Substitutions in a nanobody against a DUF2283 protein

The starting design is a nanobody whose modelled position on its target, a DUF2283 domain-containing protein from Bacillota, is too uncertain for contacts to be assigned. All structures and effects described here are predictions from a model, and none has been tested by experiment.

Starting nanobody: EVQLVESGGGVVQPGRSLRLSCAASGFTISDYYMHWVRQAPGKGLEWIGNILVFGGTYYNPSLKSLVTISRDDSTNTLYLQMNSLRAEDTAIYYCARFVVIPSPGKIHLYFDSWGKGTLVTVSS

Target: MKFRYDPDADALYIRFNESSICETEEISQGVLLDIDEEGKLVGLEILNASKKLGKPPLTVEVELSKAATI

In silico complex, binder last:
Amino acid sequence: MKFRYDPDADALYIRFNESSICETEEISQGVLLDIDEEGKLVGLEILNASKKLGKPPLTVEVELSKAATI
Amino acid sequence: EVQLVESGGGVVQPGRSLRLSCAASGFTISDYYMHWVRQAPGKGLEWIGNILVFGGTYYNPSLKSLVTISRDDSTNTLYLQMNSLRAEDTAIYYCARFVVIPSPGKIHLYFDSWGKGTLVTVSS
């Protein structure tokens, strides 16, 4: 899992694996999923990250419930 | 209140086709990342596929040639078309809504709403 914060854009990017991204889909305001060609989650993009997650230095716990079992 | 209700299950013979429905209420189905998942007797959950907000579909590679997911925005309903059914397709079929919830210090990714499921039995 790779974690990158862009302070100029106030955007957080999380990469869960090394698969190639085929599609990016906004699933709620400022929350984007990156999907591979098989429809599996590759990455997550959070816009306005400081408002949603707290200001830098950013410490974020990622919790995957049930989604990790399928 | 968010609700998902699957229907269209039943007993079918091998080789036949079946279309399942998932009626959604309490939210607009086209605004969410919707999935079909099934559970065979004594087995874990198996992901069938999904439909993205803008209509792209992705499928489990092992099922790709047998299933089609579609959505009717005017009736707020998700569909699963299954063809050439086999005994191994016997399962409870669920539709589910996937969400990503950011909060201070935390991001939570999960299926926040599930239907009760509809049973499909493939038997000669």

Numbering runs sequentially along each chain and follows no antibody scheme. Every substitution is made in the template, the best nanobody so far, which is replaced only when a variant scores above it.

Trial 1. Changing Val100 to Ser and Phe111 to Met, both in CDR3, is predicted to weaken binding. Serine puts a hydroxyl where there was only hydrocarbon, and methionine replaces a rigid ring with a flexible chain. Lost hydrophobic surface may be the cause, but neither design is placed reliably enough to tell.

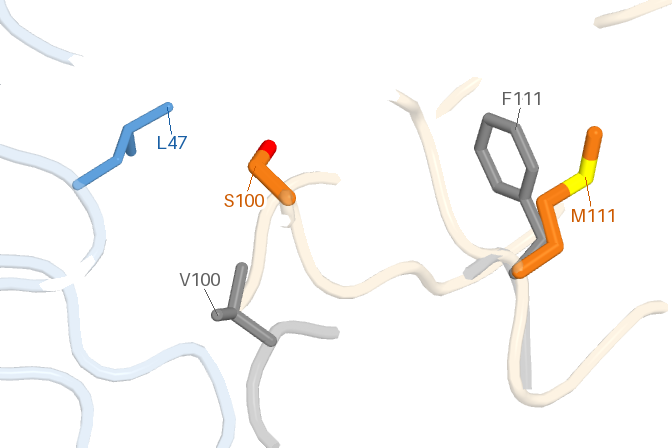
Val100 to Ser and Phe111 to Met with target Leu47, the old binder laid onto the new pose; old side chains are gray, new ones orange and target residues blue. Throughout, dashed lines are the polar contacts of just the one model drawn; the text counts only contacts that most of the models share.

Trial 2. Ile107 to Leu, in CDR3, scores below the template. The side chain keeps its size and hydrophobicity while its branch moves one carbon outward. This suggests that shape matters here, although there are no dependable contacts to confirm it.

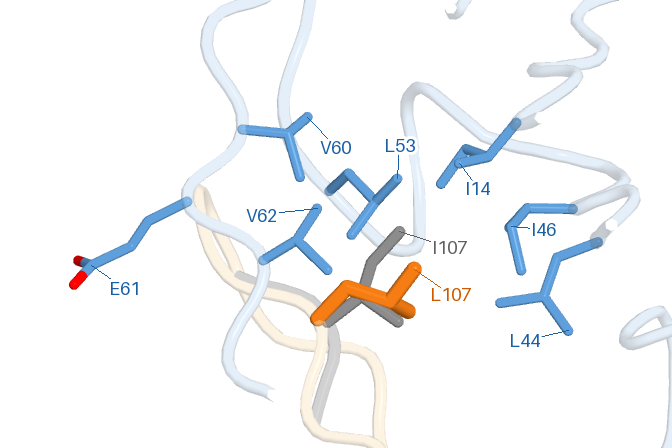
Ile107 to Leu, with target residues including Ile14, Leu44, Ile46, Leu53 and Val60.

Trial 3. In CDR2, Leu52 to Tyr with Phe54 to Lys gives a predicted loss. One position gains a bulky ring while the other trades its ring for a positive charge. The placement stays uncertain, and the two effects cannot be separated.

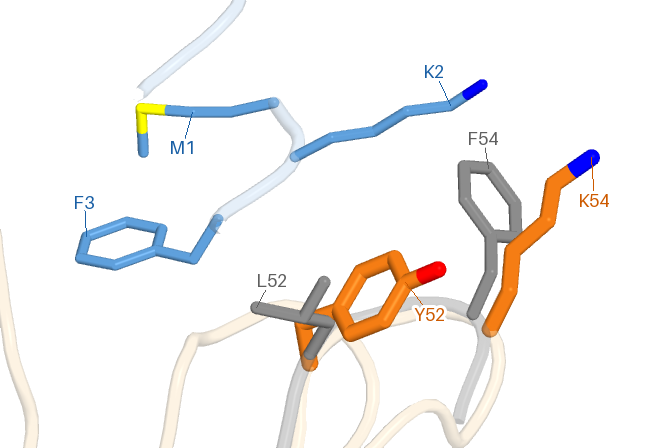
Leu52 to Tyr and Phe54 to Lys with target Met1, Lys2 and Phe3, the old binder laid onto the new pose.

Trial 4. Tyr59 to Thr in CDR2 and Gly105 to Asn in CDR3 leave predicted binding about the same. Both positions seem to tolerate a small polar side chain, unless opposing effects cancel. The binding mode remains unresolved, and neither substitution is kept.

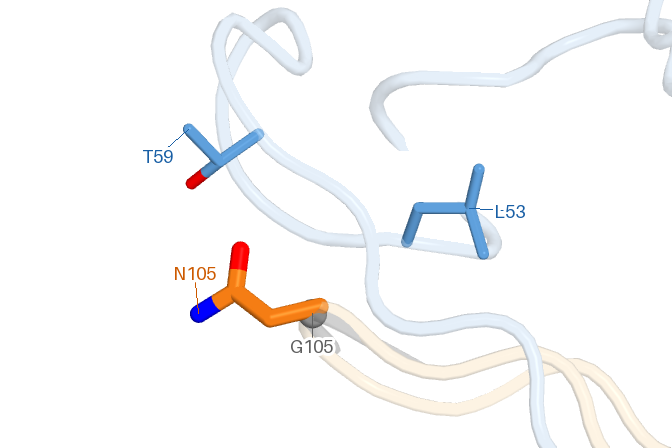
Gly105 to Asn, with target Leu53 and Thr59.

Trial 5. The CDR3 pair Val100 to Ile and His108 to Ile is computed to be unfavorable. The first adds one carbon, and the second removes a ring that can form hydrogen bonds. No trustworthy contacts explain the result, but simply making this loop more hydrophobic appears insufficient.

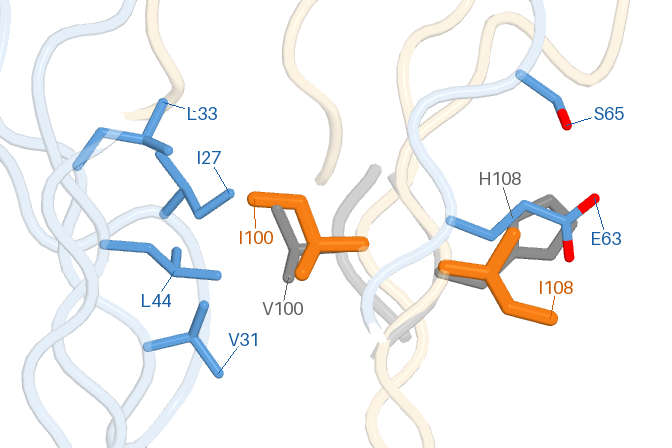
Val100 to Ile and His108 to Ile, with target Ile27, Val31, Leu33, Leu44, Glu63 and Ser65.

Trial 6. Leu109 to Ala, in CDR3, is predicted to weaken binding. Alanine cuts the side chain back to a methyl group. The position may need nonpolar bulk, though without a settled pose this is an inference from chemistry alone.

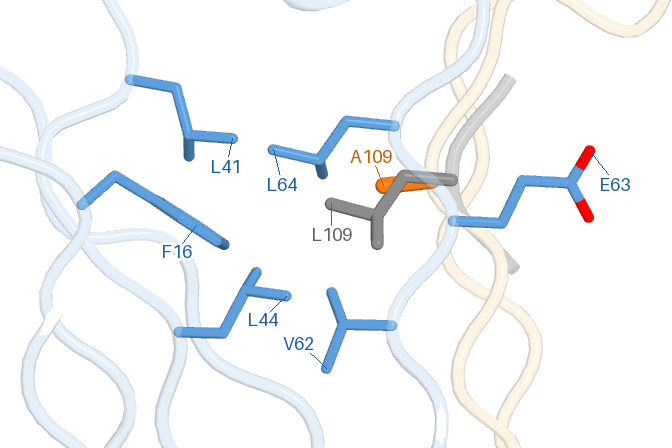
Leu109 to Ala, with target residues including Phe16, Leu41, Leu44 and Val62.

Trial 7. A variant carrying Phe98 to Leu and Leu109 to Trp scores below the template. CDR3 loses a ring near its base and gains a larger one farther along. Either lost packing or crowding could be responsible, and the uncertain complex cannot distinguish them.

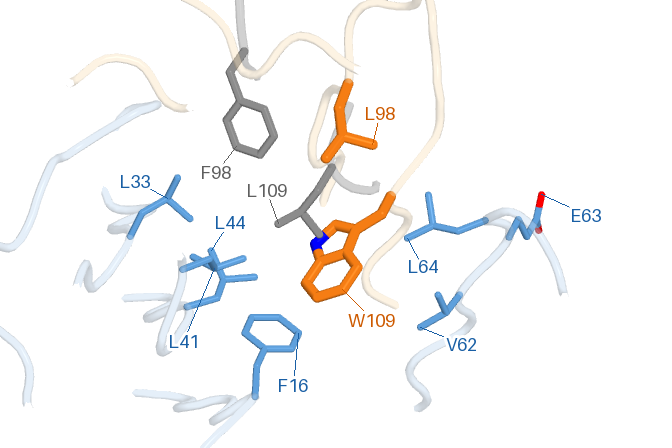
Phe98 to Leu and Leu109 to Trp, with target residues including Phe16, Leu33, Val62 and Leu64.

Trial 8. Combining Tyr58 to Phe in CDR2 with His108 to Ile in CDR3 brings a predicted loss. Both remove hydrogen-bonding groups, and the nanobody still lacks a clear position. Ile108 also appears in trial 5, which casts suspicion on it without isolating its effect.

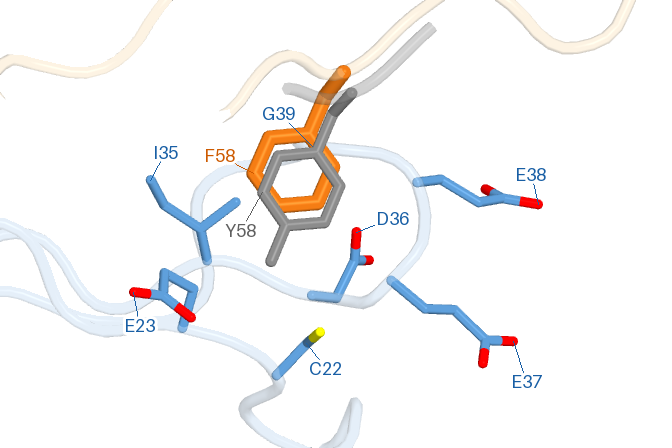
Tyr58 to Phe, with target residues including Cys22, Glu23, Ile35, Glu37 and Glu38.

Trial 9. Pro104 to Tyr together with Leu109 to Gly is computed to be unfavorable. Removing proline and adding glycine may both loosen CDR3, and glycine strips away even more bulk than alanine does in trial 6. Contacts are too uncertain to test either explanation.

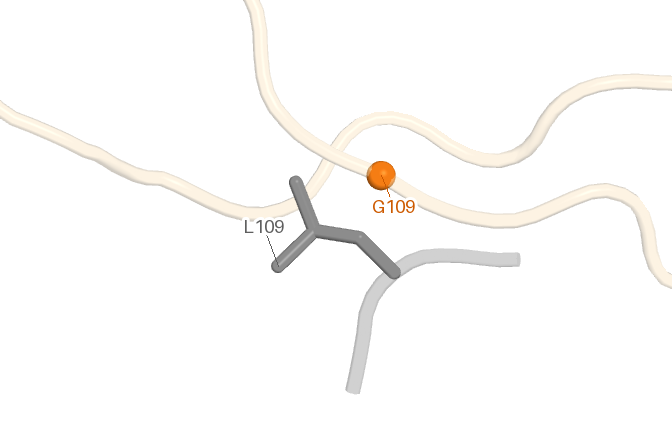
Leu109 to Gly, the old binder laid onto the new pose, with no target residue close enough to draw.

Trial 10. Val100 to Tyr and Ile107 to Trp are jointly predicted to weaken binding. Two compact CDR3 side chains become large aromatics that may be harder to accommodate, though no reliable structure shows a clash. The starting design remains the template.

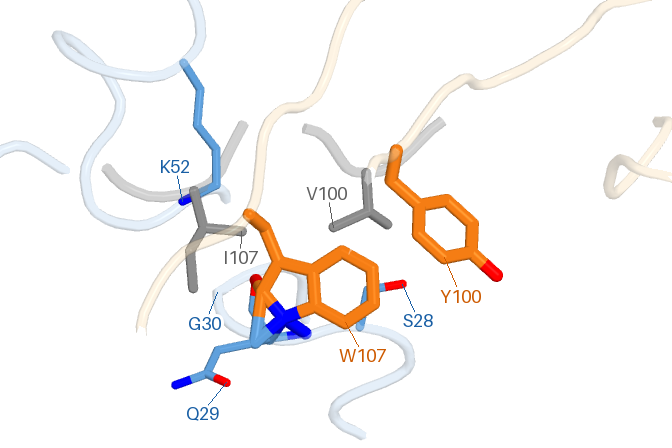
Val100 to Tyr and Ile107 to Trp with target Ser28, Gln29, Gly30 and Lys52, the old binder laid onto the new pose.

Trial 11. Gly56 to Ser in CDR2 and Leu109 to Ile in CDR3 are jointly predicted to strengthen binding. The nanobody now adopts a credible pose, with Ser56 hydrogen bonding to target Glu23. Ile109 rests against target Phe16 and Val62, and its backbone pairs with that of target Glu61 and Glu63. Isoleucine favors extended backbones, which may suit this strand-like pairing, but neither substitution can be credited alone. Both enter the template.

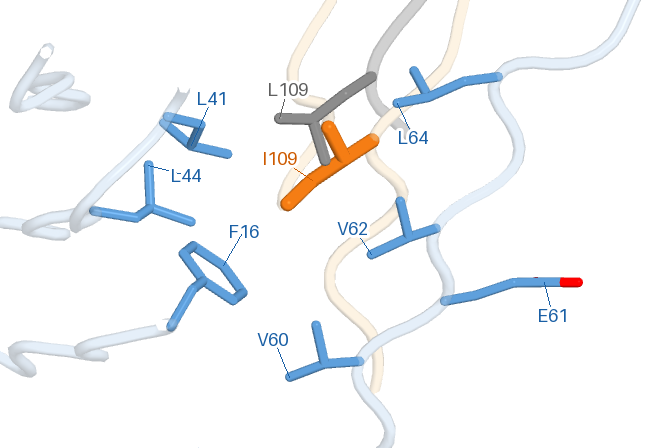
Leu109 to Ile, with target residues including Phe16, Leu41, Glu61 and Val62.

Trial 12. Phe98 to Ile produces a large predicted loss. In the template, this CDR3 ring lies against target Leu33 and Leu64, whereas the variant has no dependable placement. The shorter isoleucine probably cannot span the two leucines.

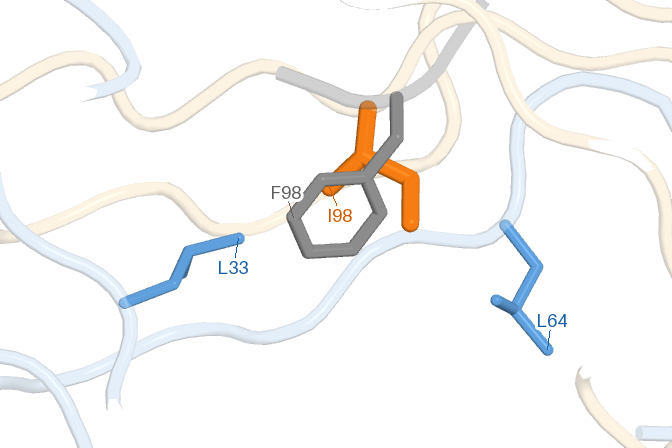
Phe98 to Ile, with target Leu33 and Leu64.

Trial 13. Lys106 to Ser, paired with the reversion of Ile109 to Leu, scores below the template. Serine cannot reproduce the lysine's salt bridge to target Glu61, and leucine reshapes the side chain facing target Phe16 and Val62. The pose becomes uncertain, and either CDR3 change could contribute.

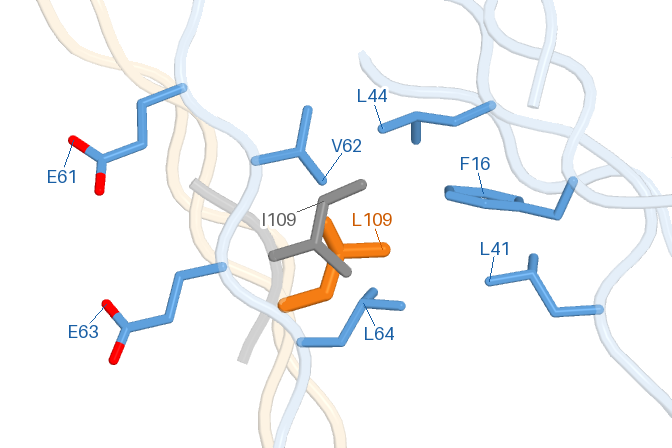
Ile109 to Leu, with target residues including Phe16, Glu61, Val62 and Glu63.

Trial 14. Ile107 to His is computed to be strongly unfavorable. The template's isoleucine nestles among target Leu44, Leu53, Leu58 and Val60, while its backbone hydrogen bonds to that of target Thr59 and Glu61. With histidine, the model no longer places the nanobody reliably. Burying a polar ring among these hydrocarbons is probably costly.

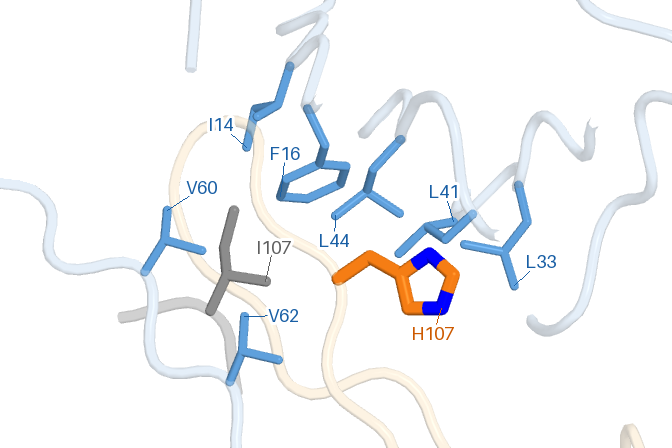
Ile107 to His, the variant laid onto the earlier pose, with target residues including Ile14, Phe16, Leu44 and Val60.

Trial 15. Ile109 to His scores far below the template. The defined pose disappears, so neither the packing against target Phe16 and Val62 nor the adjoining backbone bonds can be assigned. Like position 107, this site appears to prefer an aliphatic side chain.

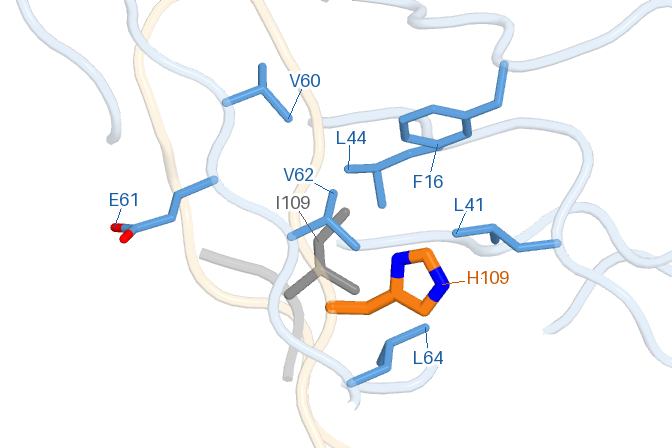
Ile109 to His, the variant laid onto the earlier pose, with target residues including Phe16, Leu41 and Val62.

Trial 16. Ile109 to Leu with Tyr110 to Leu is computed to be roughly neutral, and the template stays. Leu109 retains the backbone bonds to target Glu61 and Glu63 but loses the packing against Phe16 and Val62. Leu110 touches target Glu63, as the tyrosine does. Elsewhere in CDR3, Phe111 gains a backbone bond to target Glu63 and Ile107 loses contact with target Val60, changes that may offset each other. Leucine's tolerance here hints that Ser106 contributes to the loss in trial 13.

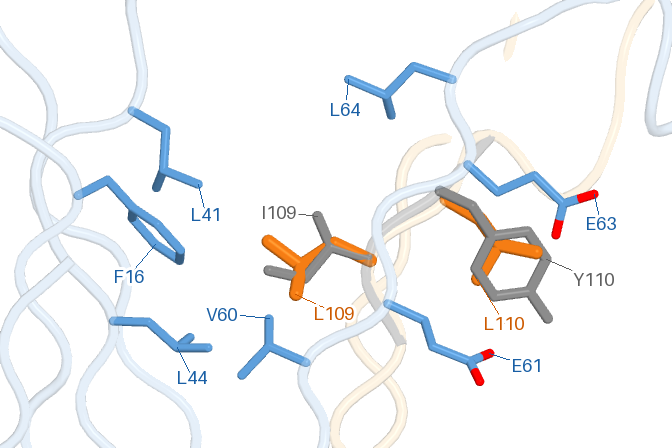
Ile109 to Leu and Tyr110 to Leu, with target residues including Phe16, Val60, Glu61 and Glu63.

Trial 17. Gly105 to Pro is predicted to weaken binding greatly. This CDR3 glycine makes backbone hydrogen bonds with target Leu53 and Thr59, and the proline variant cannot be placed with confidence. Proline lacks an amide hydrogen and restricts backbone angles. Either could explain why it fares badly when asparagine seems tolerated in trial 4.

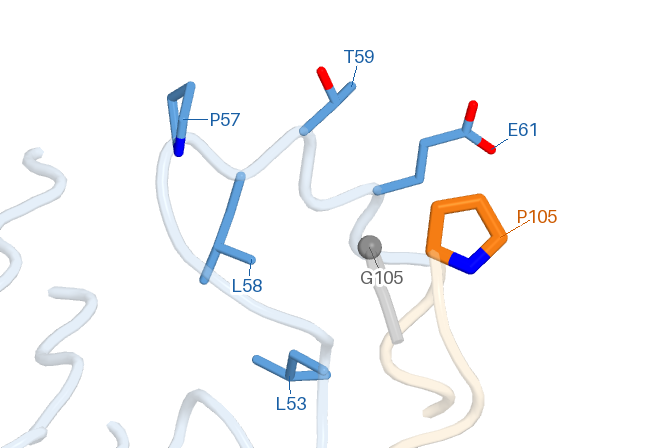
Gly105 to Pro, with target Leu53, Pro57, Leu58, Thr59 and Glu61.

Trial 18. Phe54 to Lys, in CDR2, gives a predicted gain and is carried forward. Lysine preserves the packing and backbone hydrogen bond to target Glu25 and adds packing and a salt bridge with target Glu23, so its charge plausibly suits this acidic patch. Binder Leu52 also meets Glu23, and framework Val37 and Trp47 reach target Ile70. Meanwhile, Gly105 loses its bond to target Thr59, Lys106 its salt bridge to target Glu61, and Ile107 its contact with target Leu58. The loss in trial 3 may therefore reflect Tyr52 or the different template.

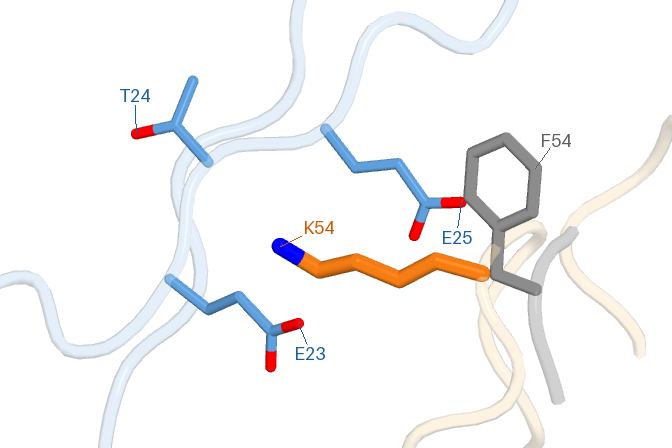
Phe54 to Lys, with target Glu23, Thr24 and Glu25.

Trial 19. Pro102 to Val, in CDR3, scores far above the template and is kept. Proline touches target Val31 and Lys52; valine keeps both and also reaches Ile46 and Leu53. Its branched side chain and freer backbone may seat the loop better. Binder Phe98 gains contact with target Leu64, Val100 shifts from target Val31 to Leu33, and Gly105 exchanges a backbone bond to target Glu61 for one to Thr59. Framework Val37 leaves target Ile70.

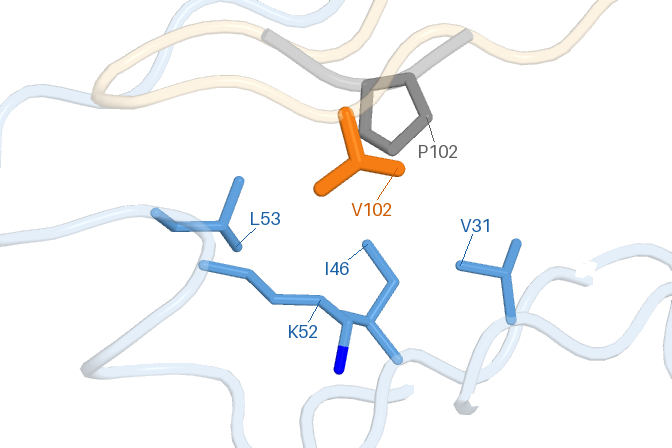
Pro102 to Val, with target Val31, Ile46, Lys52 and Leu53.

The best design of the series carries Phe54 to Lys, Gly56 to Ser, Pro102 to Val and Leu109 to Ile. It scores far above the starting design, and its interface is predicted with moderate confidence.

Final nanobody: EVQLVESGGGVVQPGRSLRLSCAASGFTISDYYMHWVRQAPGKGLEWIGNILVKGSTYYNPSLKSLVTISRDDSTNTLYLQMNSLRAEDTAIYYCARFVVIVSPGKIHIYFDSWGKGTLVTVSS

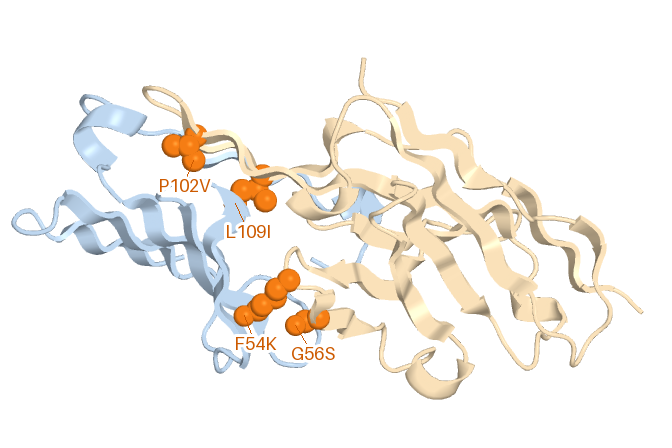
The final complex, with the target pale blue, the binder pale orange and side chains that differ from the start as orange spheres.

Against this target, the predictions favor a CDR3 that pairs its backbone with target Thr59, Glu61 and Glu63 while covering the neighboring hydrophobic surface. Branched aliphatic side chains suit this role: isoleucine at binder positions 107 and 109, and valine at 100 and 102. Position 98 favors an aromatic ring against target Leu33 and Leu64, and 105 an adaptable backbone able to hydrogen bond. Binder Lys106 and His108 supply polar partners for target Glu61 and Glu63.

Around target Glu23 and Glu25, the predictions favor positive charge and hydrogen-bond donors, provided by binder Lys54, Ser56, Tyr58 and the CDR1 residue Tyr33. They most clearly disfavor histidine at 107 or 109, proline at 105 and isoleucine at 98, and they rank proline well behind valine at 102. Trimming 109 to alanine or swapping 107 to leucine also carries a predicted cost, suggesting that this surface selects for size and shape as well as hydrophobicity.